The target is a DNA-binding helix-turn-helix protein, or one domain of it: MKKEEKDYKTRRGWTLEEIATLSELKANGVRIVEIAERLNRNNSSIFKKIGNMGADLYDSDTWKNYASQGSPWKKTELRLVKEIMKNGGFKEAALRVPHSPGSIQTKLFRMGKDFFDESTWDKYAID

The starting design is an 80-residue minibinder: MSYLERLEKLLKRLKKAMKRAKKKGIELPPIYNFLAGSLEFKIEELKANPSLADAEEMQKLIERIIDMTEEKIAELEAQI

The predicted pose of the binder on its target:
Amino acid sequence: MKKEEKDYKTRRGWTLEEIATLSELKANGVRIVEIAERLNRNNSSIFKKIGNMGADLYDSDTWKNYASQGSPWKKTELRLVKEIMKNGGFKEAALRVPHSPGSIQTKLFRMGKDFFDESTWDKYAID
Amino acid sequence: MSYLERLEKLLKRLKKAMKRAKKKGIELPPIYNFLAGSLEFKIEELKANPSLADAEEMQKLIERIIDMTEEKIAELEAQI
Repeated sequence: MKKEEKDYKTRRGWTLEEIATLSELKANGVRIVEIAERLNRNNSSIFKKIGNMGADLYDSDTWKNYASQGSPWKKTELRLVKEIMKNGGFKEAALRVPHSPGSIQTKLFRMGKDFFDESTWDKYAID
Repeated sequence: MSYLERLEKLLKRLKKAMKRAKKKGIELPPIYNFLAGSLEFKIEELKANPSLADAEEMQKLIERIIDMTEEKIAELEAQI
């Protein structure tokens, strides 16, 4: 997976795998400093994530809601979201793709008008 | 006015405009369902965790949602 190294000031999103690792290590009493080292994140990032998730950290059914950059967006996923939006809502779209509601919302507002112009999608998603 | 109050008022205005347009037979572009869902999601999220509104990145997202929604409401209301 390709990284955007120029984007140092943007908070790196959390993958589902990272959330699973955080949950397991926290449940086993691993110290925050060690979790941070294993995930290659600073302690502040770990503390913030634990605080934001609260009890959801131990409910894997909710983890999709807290992951924002676990996998690249696929054009098939964007098409599915677009089709669901014709007849349903934003939350229904989140049930059908492997991206959290927050991730979907952020993505589509970043795309803006481009979401409705598939000729631009090479900038936002892979095949 | 708090972001929650702004979002709730905006959702009510959006839904009213969408309902009026539907009664007149106007076909609503998908953006309107997206905006309504986005407002509902953010309202629910802020009700569950009000401190999220203190984060700068959340504030930027909320302002984008508000700006786009206000623009689209005005466009829709002009057609009614």

The site is largely helical and rich in phenylalanine. Every residue numbered above 80 here is the target's, and the rest are the binder's. Along binder helix 2, P30 and I31 rest on F116, F34 meets L108 and F109, and L35 and S38 also touch F109. F41 lies against F90, P101, G102 and Q105. K42 and the S38 backbone hydrogen-bond to Q105, while E44 forms a salt bridge with K91. From helix 4, L61, I65 and M68 converge on F109.

All structures and binding outcomes here come from computation rather than experiment.

The first mutant combines F34N, L61M and I65V, and is a predicted downgrade to binding. No reliable complex emerges. All three original side chains touch F109, so a polar asparagine and a shorter valine may leave that ring poorly covered, although the edits cannot be separated.

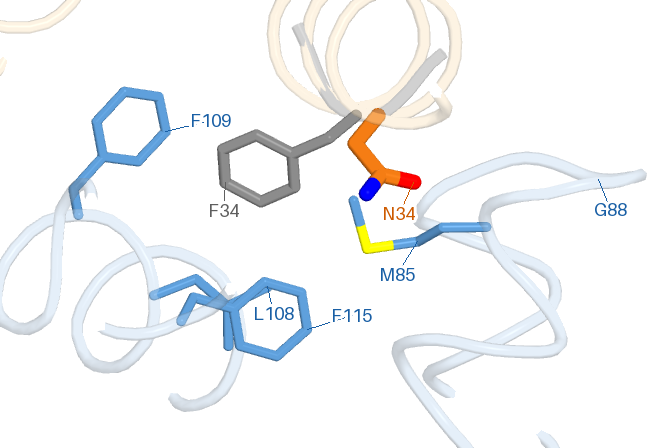
F34N, overlaid on the earlier pose near target L108 and F109, with the old side chain gray, the new one orange and target residues blue. In every panel, a dashed line is a polar contact in that particular model; the text follows the consensus of the predictions, so the two can differ.

The F34W, F41E form is predicted to perform worse than the running best, still the starting design. Its placement is uncertain. Tryptophan may crowd L108 and F109, while glutamate would bring a charge to the mostly nonpolar surface around F90 and P101.

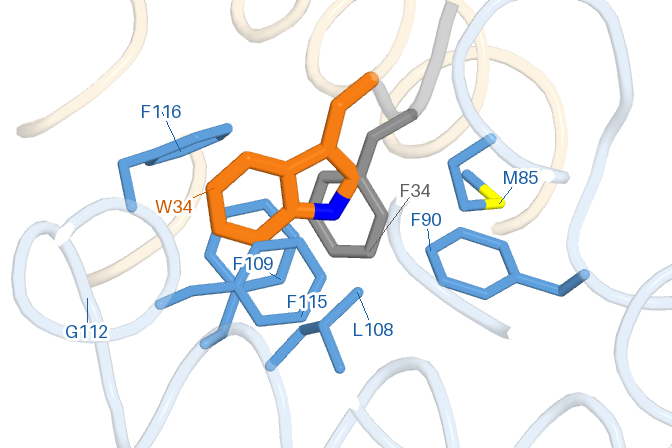
F34W among target F90, L108, F109 and F116.

The I31F, F41M mutant's computed affinity decreases, and it finds no dependable binding position. A ring may be too bulky where I31 meets F116, or flexible methionine may poorly replace the flat face that F41 presents to F90.

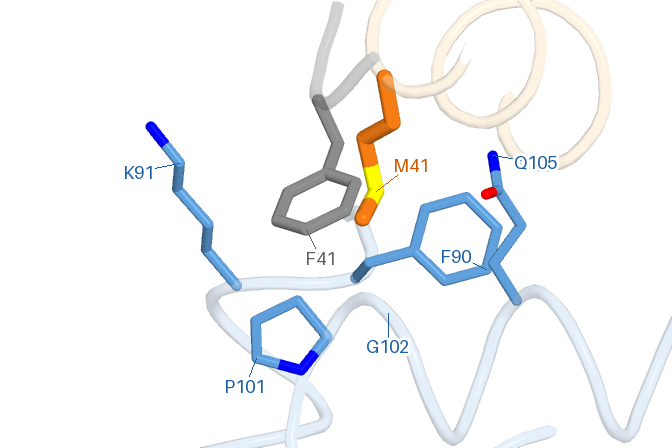
F41M beside target F90, P101, G102 and Q105.

For I31M, L35I and L61P together, the prediction is that binding deteriorates. The old contacts are with F116 and F109; the new ones cannot be assigned. Proline, lacking a backbone amide hydrogen, could disrupt helix 4, but either other edit may contribute.

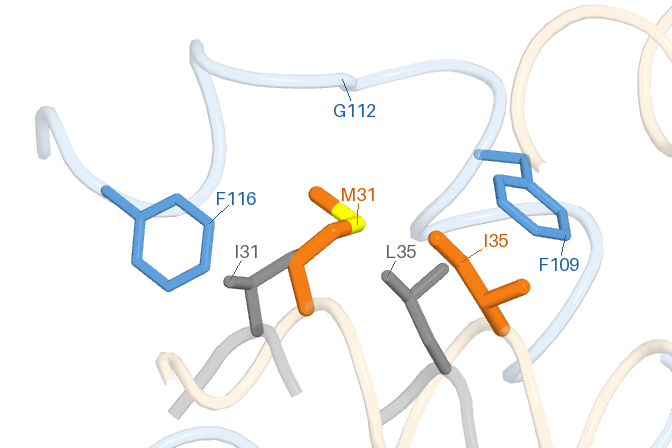
I31M and L35I near target F109, G112 and F116.

Modelled binding with F34E alone worsens. No trustworthy structure results, but the likely cost is replacing a ring that covers L108 and F109 with a carboxylate, which is expensive to withdraw from water.

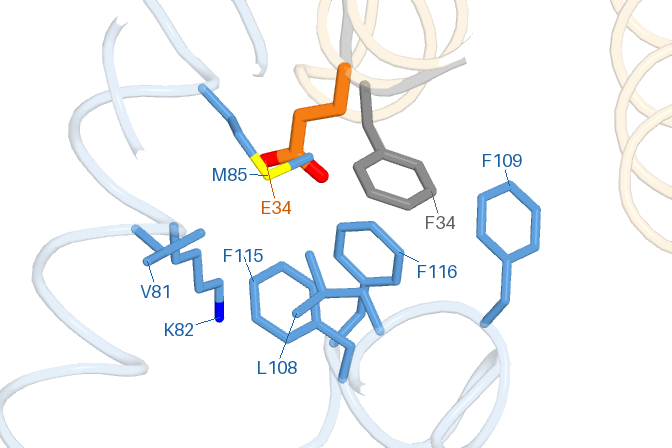
F34E, overlaid on the earlier pose near target M85, L108 and F109.

Expected affinity after L35R, S38V and M68I stands below that of the running best, with the complex unresolved. All three positions border F109, where a charged arginine and two side chains branched near the backbone plausibly fit poorly.

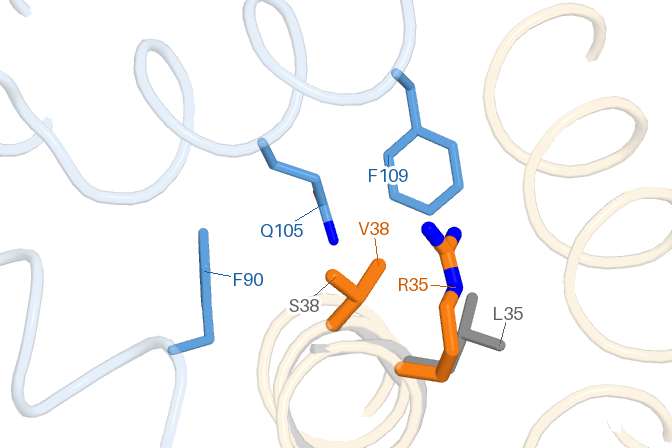
S38V and L35R, overlaid on the earlier pose beside target F90, Q105 and F109.

Pairing I31Q with L61Y amounts to a predicted downgrade, and the binder cannot be placed with confidence. Glutamine would make the contact with F116 more polar, and tyrosine may overfill the space leucine occupies beside F109.

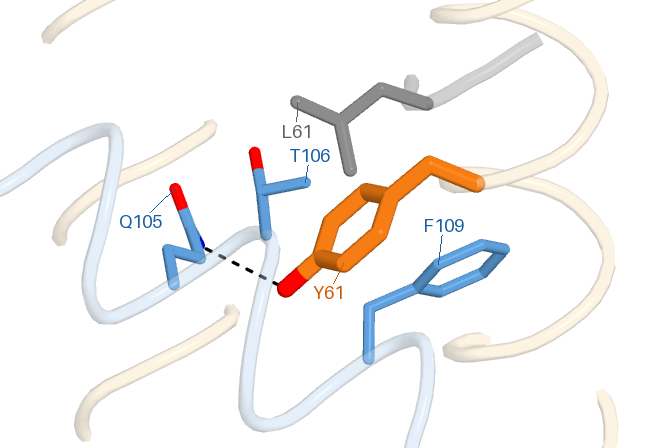
L61Y near target Q105, T106 and F109.

The I31L, F34Y form performs worse in the calculation than the running best, so the starting design is retained. No credible arrangement is available to explain this. Although both edits are conservative, leucine reshapes the surface offered to F116, and tyrosine's hydroxyl may lack a partner near L108 and F109.

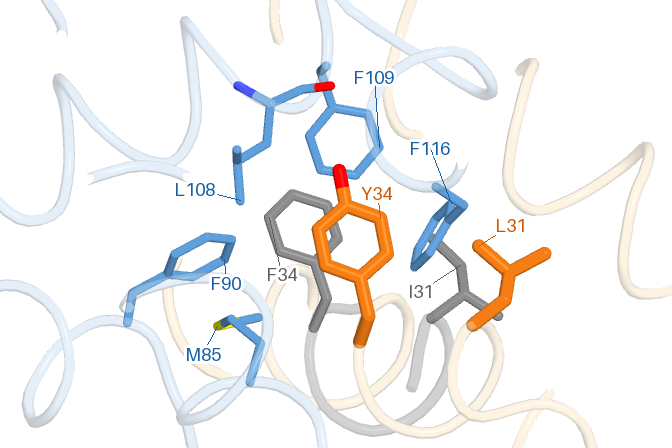
F34Y and I31L among target L108, F109 and F116.

The G37A, K72Y mutant's predicted affinity increases greatly. G37 only grazes F90, whereas alanine lightly brushes M85, G88, G89 and F90. K72 has no lasting contact, but tyrosine lies against K113, and elsewhere N33 gains a hydrogen bond to the G88 backbone. Alanine may steady helix 2 while filling a small gap, and tyrosine may replace repulsion between lysines with useful packing. Neither edit can be credited alone, and both pass into the new running best.

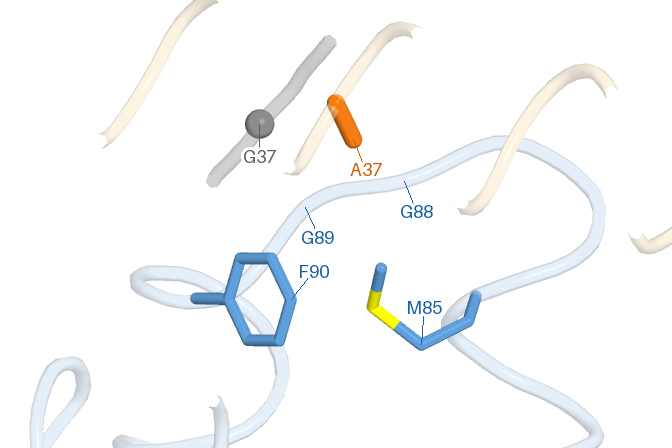
G37A beside target M85, G88, G89 and F90.

For K42F, the computed result is that binding deteriorates sharply, leaving no well-defined complex. Lysine hydrogen-bonds to Q105 and a phenylalanine side chain cannot, which suggests that this position needs a polar donor.

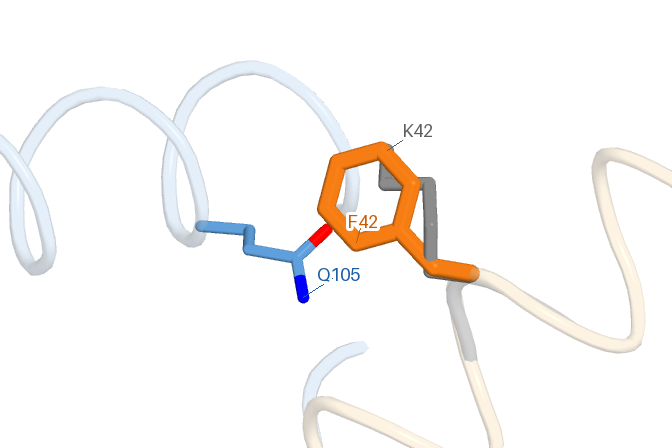
K42F, overlaid on the earlier pose beside target Q105.

Predicted binding with F41Y and E75K holds. Tyrosine keeps the contacts with F90, P101 and G102, exchanging Q105 for K91. E75 has no regular partner, while its replacement puts a positive charge near K113, which M68 now also touches. Better packing and repulsion may cancel, or both may matter little. The mutant is not adopted.

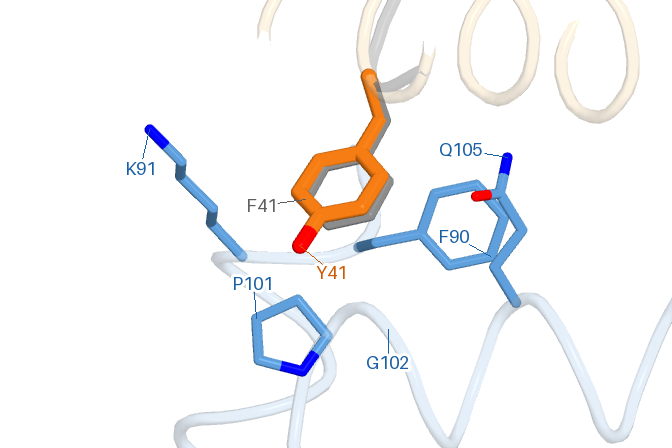
F41Y near target F90, K91, P101 and G102, with the old binder overlaid on the new pose.

Computed affinity after L35I, F41T and R64V stands far below that of the running best, and the docking is unreliable. Threonine is probably too small to span F90, P101 and G102. Reshaping L35 against F109, or losing the glancing contact of R64 with F109 and R110, could add to the cost.

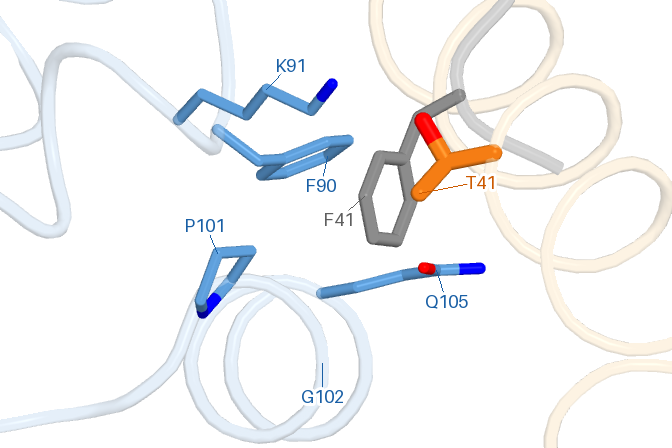
F41T facing target F90, P101, G102 and Q105.

The single edit I65L is a large predicted downgrade. Isoleucine rests on F109, whereas the leucine mutant has no convincing placement. Because the two are isomers, the result suggests that side-chain shape matters here beyond hydrophobicity.

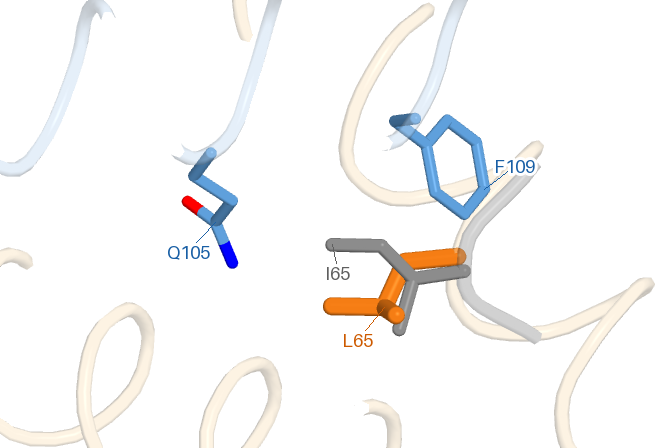
I65L beside target Q105 and F109.

The I31K, K42R form is expected to perform worse than the running best. K31 still touches F116 and R42 still hydrogen-bonds to Q105, so the contacts do not explain the decline. Partly burying a charge against F116 is one possible cause.

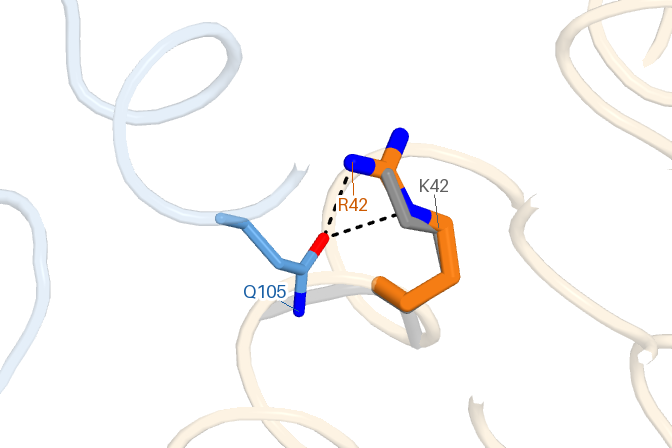
K42R beside target Q105.

The S38I mutant's modelled affinity decreases steeply, with no secure bound position. Serine sits against F90 and F109 while its backbone bonds to Q105. So close an approach probably leaves no room for isoleucine.

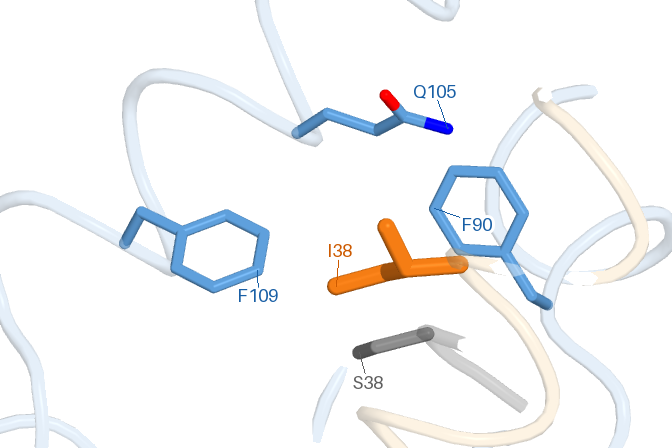
S38I among target F90, Q105 and F109.

With L35Y, the prediction is that binding deteriorates severely. Tyrosine still meets F109, but L61 loses its contact with that ring, and N33 loses its hydrogen bonds to the backbones of M85 and G88. The larger side chain appears to shift the binder, disturbing contacts elsewhere.

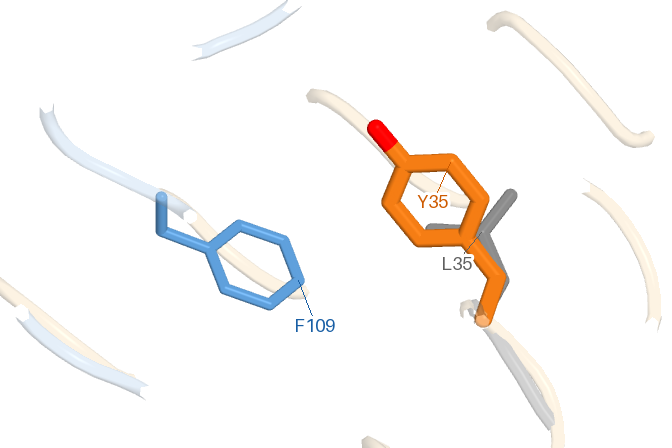
L35Y beside target F109, with the old binder overlaid on the new pose.

Predicted binding with S38G, F41Y and E63Q improves. Glycine gives up serine's packing against F90 and F109 but keeps the backbone bond to Q105. Y41 again reaches K91, and position 63 has no persistent contact before or after. R64 now rests on R110, while L61 leaves F109. Glycine may let helix 2 settle closer, though no mutant isolates any of these edits. All three join the running best.

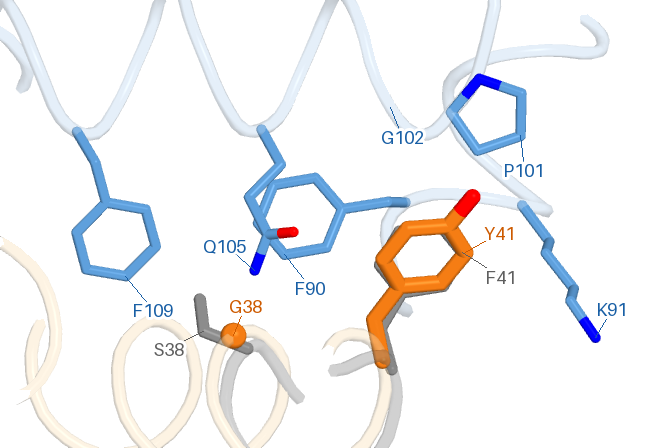
F41Y and S38G among target F90, K91, Q105 and F109.

Expected affinity after I31V stands above that of the running best, and the edit is kept. Valine preserves the contact with F116, while P30 gains packing against K86, and N33 against K86 and N87. Removing one carbon may allow this end of helix 2 to seat more closely.

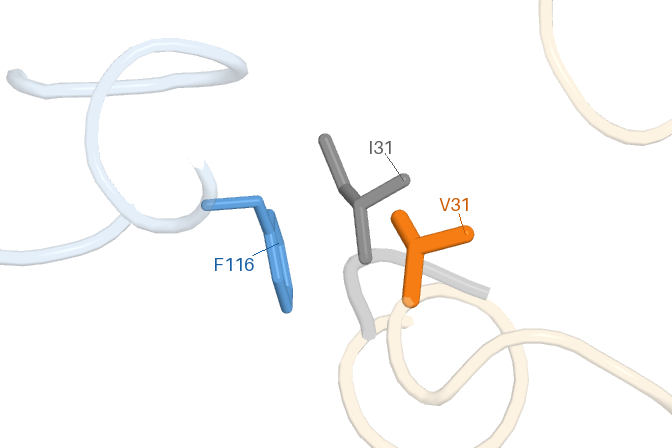
I31V beside target F116.

The best design overall carries I31V, G37A, S38G, F41Y, E63Q and K72Y, and is predicted to bind far better than the start, through a confidently modelled interface: MSYLERLEKLLKRLKKAMKRAKKKGIELPPVYNFLAAGLEYKIEELKANPSLADAEEMQKLIQRIIDMTEEYIAELEAQI

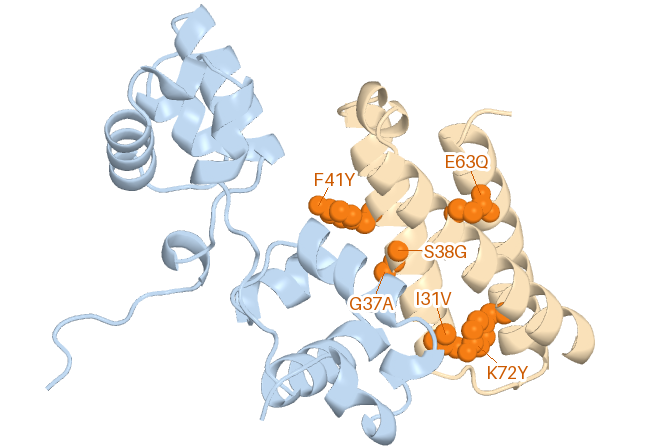
The whole final complex, with the target pale blue, the binder pale orange and side chains that differ from the start as orange spheres.

The predictions favor a closely fitted nonpolar core around target F109, supplied by binder F34, L35, I65 and M68. Phenylalanine at 34, which also reaches F90, L108, F115 and F116, outperforms every mutant that replaces it. Along helix 2 they favor compact residues where the approach seems tight, namely valine at 31, alanine at 37 and glycine at 38, with an aromatic ring at 41 over F90 and P101. Of these, only the valine's benefit is isolated.

Polar contacts surround that core in the favored design. N33 bonds to the M85 and G88 backbones, Y41 to the G102 backbone, and K42 to Q105. E44 and E71 form salt bridges with K91 and K113 respectively, and Y72 lies against K113. The predictions argue against negative charge at 34, added bulk at 35 or 38, loss of the hydrogen-bond donor at 42, and even the change to leucine at 65.